The binder covers a mostly helical surface of Caspase recruitment domain-containing protein 17 isoform X1, from Colubridae. One stretch of this surface presents leucine, methionine, cysteine and phenylalanine side chains, while a neighbouring helix mixes charged and nonpolar ones.

Target sequence: MADKKLGEVRTEFIKRVNKTIIKQLLDELLCVGIMSDEEVEEVNVTDKTQDQARILIDNVRKKGPEASRRFIVFLLDRNAFLAEQLDLQAFTAVMLNLLGSACQKFRKSLT

Starting design, a 66-residue minibinder: NNYPWLSPREERRYRRIAKRILLEIAAYDEKPSNSEMLRILRRIAREEGISLSDVLIIVLTFILNP

Computed backbone of the complex, before any changes:
């Protein structure tokens, strides 16, 4: 789910991202332990913003669905403009629909 | 542990919050709208002292992908 969504938005993310967003993402992913200091440094030593974006999103995609979930959720929480341009609200709508269904199934199990 | 970024204490806390989310939404007679569910999630985040981002991760990890 999340890893597929990152593949779908890759090109648009690279096109639209700026260095501030990249720095915020790197700080978050380092803080939660998903990226190492070495991996963050690889992005930081890269000169062009679009190349930084390529390295970053491809690193996240390779690390699996948890890394991809953190990436998406961080953007939704911290950058609504970029999240809108990447259509991440559709991901949120799918997630909420599934949560509603899971909660109704749970409710039925209680009766 | 399946979540190396979480200590055992943090994992227990997140699982408790996941159960809270299930119970609070399941308490409604009809499935709340997505807007209503998002408001519930924001309130739980505030009351638990965590970000909405953390609540969404809890949902994705412990409710939708157990």
């Amino acid at each position: 789910m999340a890893d597929k969504k990152l593949g779908e938005v890759r090109t648009e993310f690279i096109k639209r991202v700026n260095k501030t967003i990249i720095k915020q993402l790197l700080d978050e992913l380092l803080c939660v332990g998903i990226m190492s200091d070495e991996e963050v440094e690889e992005v930081n030593v890269t000169d062009k913003t679009q190349d930084q974006a390529r390295i970053l999103i491809d690193n996240v995609r390779k690390k699996g669905p948890e890394a991809s979930r953190r990436f998406i959720v961080f953007l939704l929480d911290r950058n609504a403009f970029l999240a809108e341009q990447l259509d991440l609200q559709a991901f949120t709508a799918v997630m909420l629909n599934l949560l509603g269904s899971a909660c109704q199934k749970f409710r039925k199990s209680l009766t | 542990n399946n979540y190396p970024w979480l200590s055992p204490r943090e994992e227990r806390r997140y699982r408790r919050i996941a159960k809270r989310i299930l119970l609070e939404i399941a308490a409604y007679d009809e499935k709340p709208s997505n807007s209503e569910m998002l408001r519930i999630l924001r309130r739980i985040a505030r009351e638990e002292g965590i970000s909405l981002s953390d609540v969404l991760i809890i949902v994705l990890t412990f409710i939708l992908n157990p």

All three binder helices meet the target stretch from M95 to R107, and helix 3 also lies against target E66 to D77. Target residues are labelled as such below; all others belong to the binder. Every structure and binding outcome here is predicted, and none is measured.

## Step 1: Y3H + K31I

Y3H + K31I is predicted to be strongly beneficial. In the loop after helix 1, I31 rests on target G100 and Q104 as lysine does, but without a charge. In the N-terminal loop, H3 grazes target E66, where tyrosine has no stable contact. W5 also gains packing on target G33 and I34, and M37 on target L99. Neither change can be credited alone, and both enter the reference, the best design so far and the base for the next step.

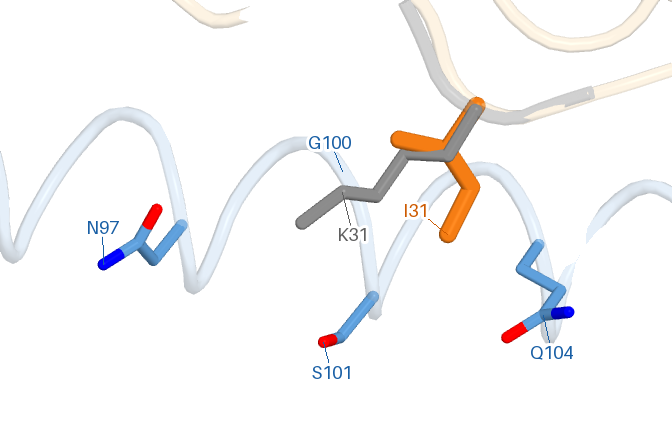
K31I beside target N97, G100, S101 and Q104, with the old side chain gray, the new one orange and target residues blue. Only one of the repeated predictions is pictured each time, with dashes for its possible hydrogen bonds; only those that persist from model to model count as bonds in the text.

## Step 2: L41E

L41E is expected to hurt. Leucine on helix 2 sits against target L99, whereas glutamate only brushes target L96 and L99. A carboxylate probably suits this nonpolar patch poorly, and new packing of L38 on target L96 does not make up for it. L41 stays.

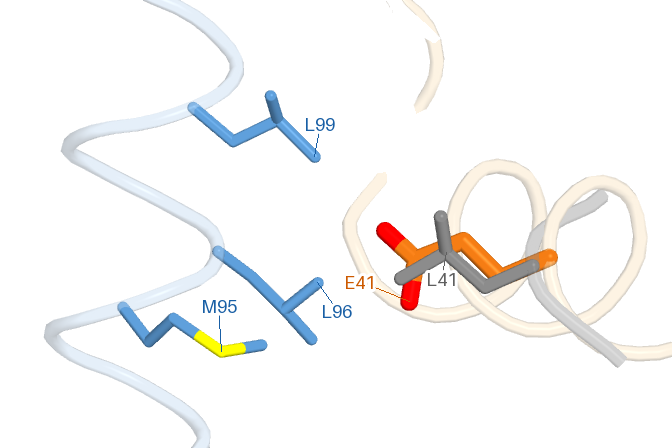
L41E with target M95, L96 and L99.

## Step 3: P4K + L41M

The predicted effect of P4K + L41M is neutral. M41 trades leucine's packing on target L99 for light contact with target M95, L96 and L99, so a long nonpolar chain may be an adequate substitute. In the N-terminal loop, K4 skims target E66 as proline does, along with target K63. Offsetting effects cannot be excluded, and neither change is kept.

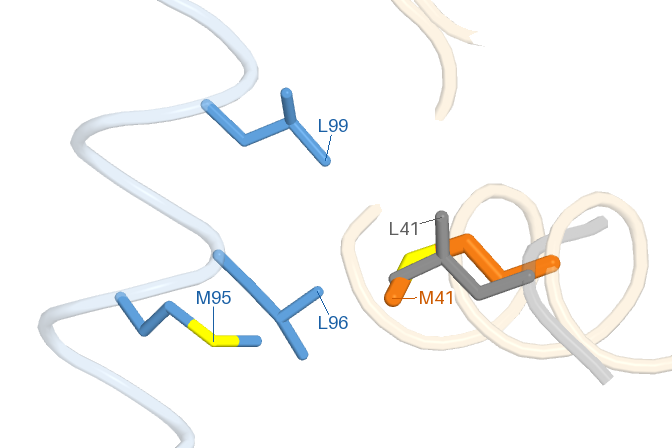
L41M near target M95, L96 and L99.

## Step 4: L22V + Y28N

L22V + Y28N is expected to make little difference. The smaller V22 on helix 1 still reaches target C103 and F106. In the following loop, N28 loses the backbone hydrogen bond to target R107, while elsewhere H3 gains a hydrogen bond to target E66. The reference is unchanged.

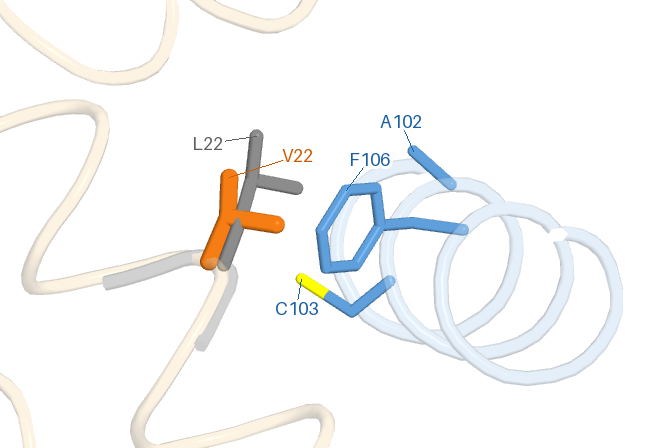
L22V with target A102, C103 and F106.

## Step 5: L52H

L52H has a positive predicted effect. Neither residue at this helix 3 position makes lasting contact with the target, so direct contacts do not explain it. The benefit may be indirect: H3 gains a hydrogen bond to target E66, W5 bonds to the backbone of target G33, and L38 settles against target L96. H52 joins the reference.

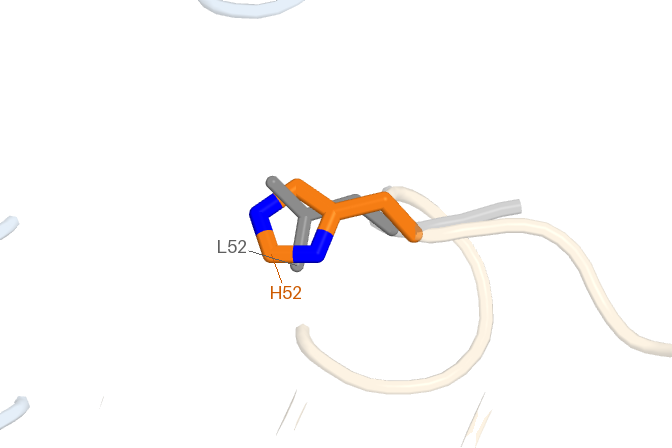
L52H, with no target residue near enough to draw.

## Step 6: Y28K

Y28K is predicted to be neutral. This loop position hydrogen-bonds to target R107 through its backbone with either residue, which may be why exchanging a ring for a charged chain matters little. Y28 remains.

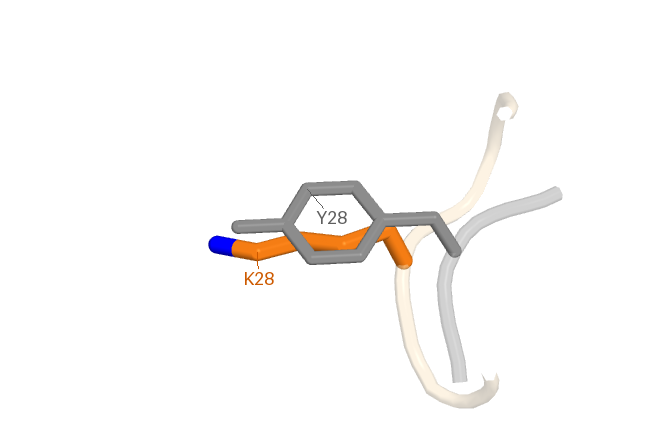
Y28K, with no target residue within drawing range.

## Step 7: W5G + L60F

Together, W5G + L60F are expected to hurt badly. Glycine gives up the tryptophan's packing on target G33, I34 and E66 and its hydrogen bond to target G33, making a backbone-to-backbone bond with target V32 instead. On helix 3, F60 keeps leucine's partners, target R69, F91 and M95, though nearby T61 loses its hydrogen bond to target R69. The missing indole is the likelier cause, but the bulkier F60 may contribute. Both are dropped.

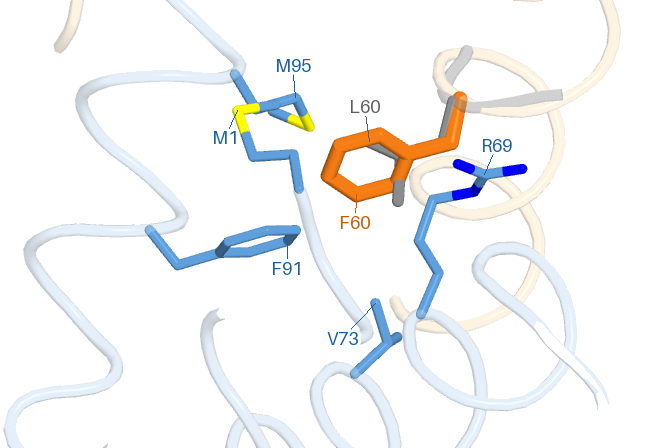
L60F among target M1, R69, V73, F91 and M95.

## Step 8: L41A

For L41A, the predicted effect is strongly negative. Alanine loses leucine's contact with target L99, and M37 comes away from target L96. Since methionine appears tolerated and even glutamate costs less than alanine, this position seems to need reach as well as nonpolar character. The reference keeps L41.

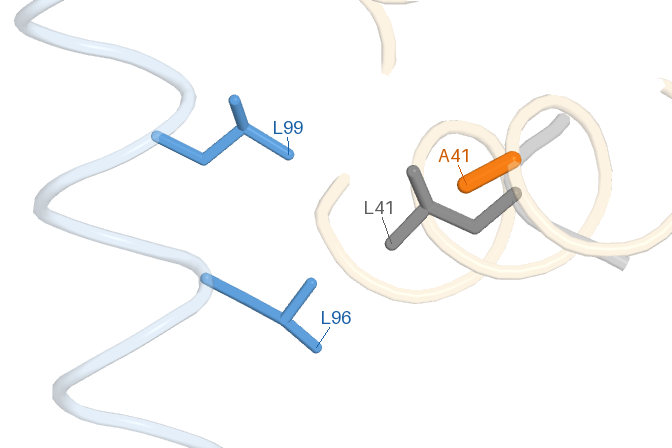
L41A beside target L96 and L99.

## Step 9: V59E

V59E is predicted to be highly deleterious. Valine on helix 3 lies against target M95 and L99, and glutamate retains only the latter. Placing a charge between these nonpolar side chains probably carries a heavy desolvation cost. Farther off, H3 and W5 lose their hydrogen bonds to the target. V59 is retained.

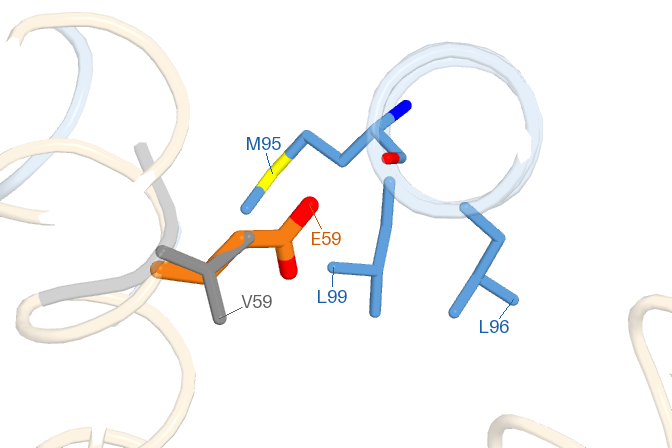
V59E with target M95, L96 and L99.

## Step 10: L23I

L23I is expected neither to help nor to hurt. Both isomers touch target F106 from helix 1, suggesting that this contact tolerates a shift in branching. The change is not carried forward.

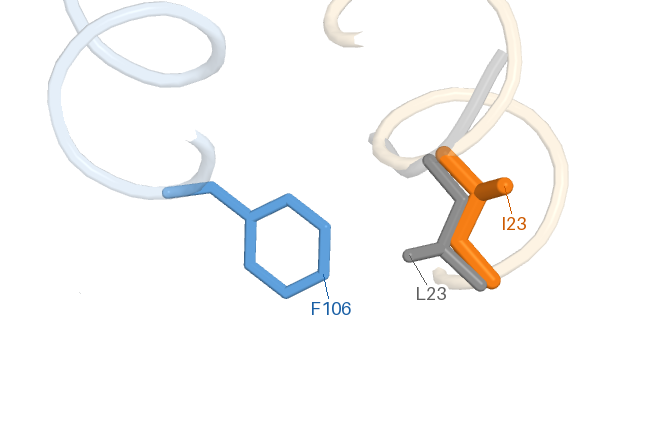
L23I next to target F106.

## Step 11: I57F

I57F is expected to help. Isoleucine on helix 3 contacts target R69, R70 and V73, while phenylalanine spans target E66, R69 and R70. Its flat ring plausibly fits well along these long charged side chains. W5 adds packing on target K63 and A67, and S53 picks up target V73 while losing its hydrogen bond to target D77. F57 enters the reference.

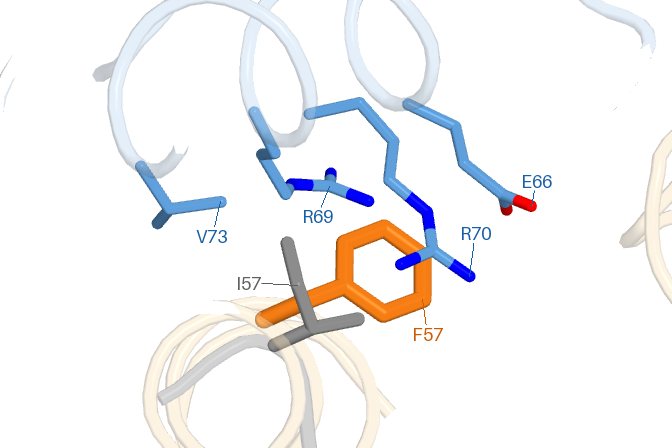
I57F with target E66, R69, R70 and V73.

## Step 12: L64Y

L64Y has a large negative predicted effect. Leucine at the end of helix 3 rests on target M95 and L98. Tyrosine keeps target L98 but exchanges target M95 for target M1, which L60 stops contacting. The larger, hydroxyl-bearing ring probably fits this nonpolar site poorly. L64 stays.

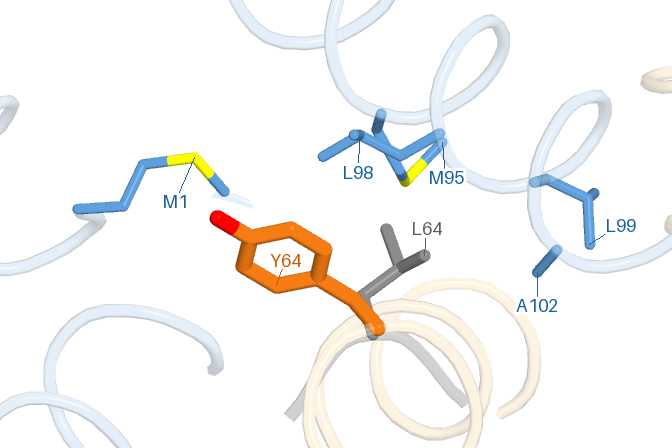
L64Y among target M1, M95, L98, L99 and A102.

## Step 13: Y28R

The prediction for Y28R is neutral. Arginine preserves the backbone hydrogen bond to target R107, although A26 loses its own. As with lysine and asparagine, side-chain identity seems to count for little here. The reference stands.

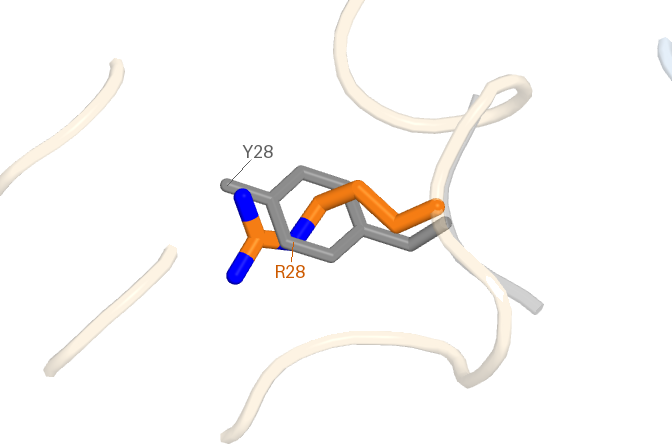
Y28R, with no target residue close enough to show.

## Step 14: F57Q

F57Q is predicted to be strongly deleterious. Glutamine hydrogen-bonds to the backbone of target R70 and touches target R70 and V73, but gives up the ring's packing on target E66 and R69. H3 also loses packing on target E66, and W5 its hold on target G33. A new hydrogen bond apparently cannot replace a broad nonpolar surface, and F57 is kept.

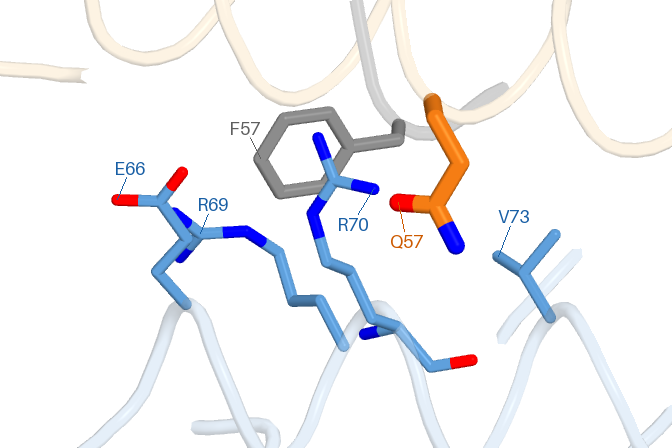
F57Q near target E66, R69, R70 and V73.

## Step 15: I31L

With I31L, essentially no effect is predicted. Leucine covers target G100 and Q104 just as isoleucine does, so this loop site seems to accept either shape. I31 remains.

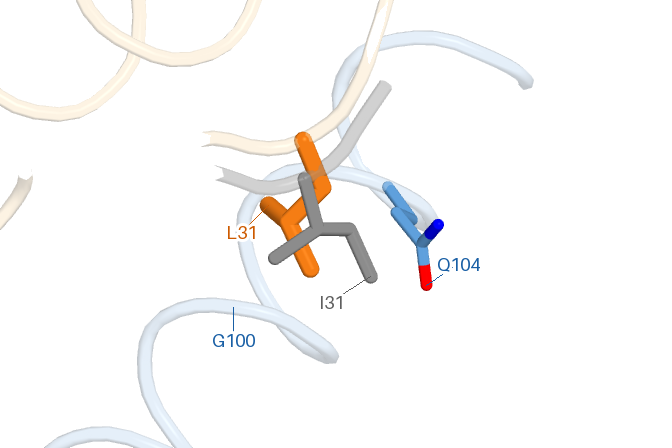
I31L beside target G100 and Q104.

## Step 16: I25V + F57I

I25V + F57I is predicted to be deleterious. The shorter V25 on helix 1 keeps target C103 but no longer reaches target L99. I57 exchanges target E66 for target V73, and W5 loses target K63. Reversing step 11 probably accounts for at least part of the cost, while the share due to I25V is unresolved. Neither change is adopted.

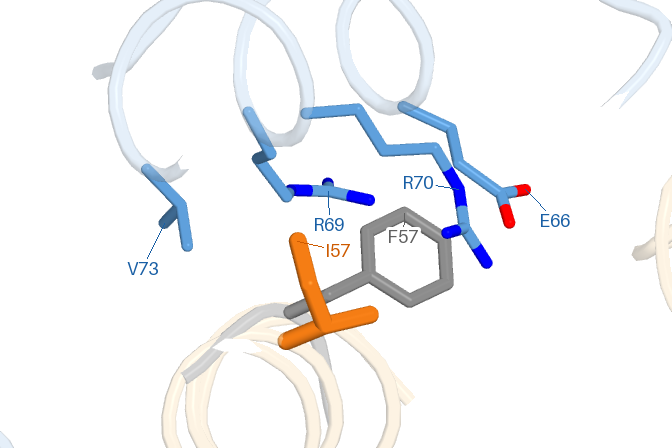
F57I with target E66, R69, R70 and V73.

## The resulting design

The best design overall is the reference from step 11, carrying Y3H + K31I + L52H + I57F. It is predicted to be a large improvement on the start, and its interface is modelled with confidence.

Final sequence: NNHPWLSPREERRYRRIAKRILLEIAAYDEIPSNSEMLRILRRIAREEGISHSDVLFIVLTFILNP

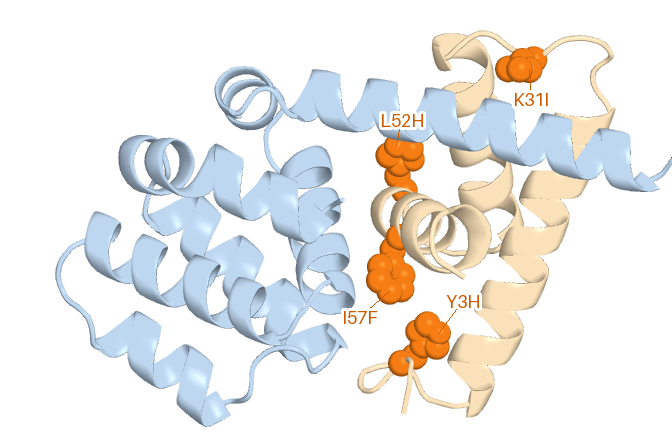
The whole final complex, with the target pale blue, the binder pale orange and side chains that differ from the start as orange spheres.

## What this target wants

The predictions favor nonpolar side chains over target M95, L96, L98 and L99: a long one at 41, valine at 59 and leucine at 64, alongside I25, M37, L56, L60 and I63. Against target E66, R69 and R70, they prefer phenylalanine at 57 to isoleucine or glutamine. W5 appears to anchor the N-terminal loop near target G33 and E66, though it is never changed alone. The H3 and I31 pair is favored, as is H52 despite its lack of direct contact.

Salt bridges from D29 to target R107 and from D54 to target R70 are modelled but untested. Positions 22, 23 and 31 appear to accept similar aliphatic residues, and position 28 accepts varied ones. The predictions argue against a negative charge at 41 or 59, a very short side chain at 41, a polar amide at 57, tyrosine at 64, and glycine at 5 combined with phenylalanine at 60.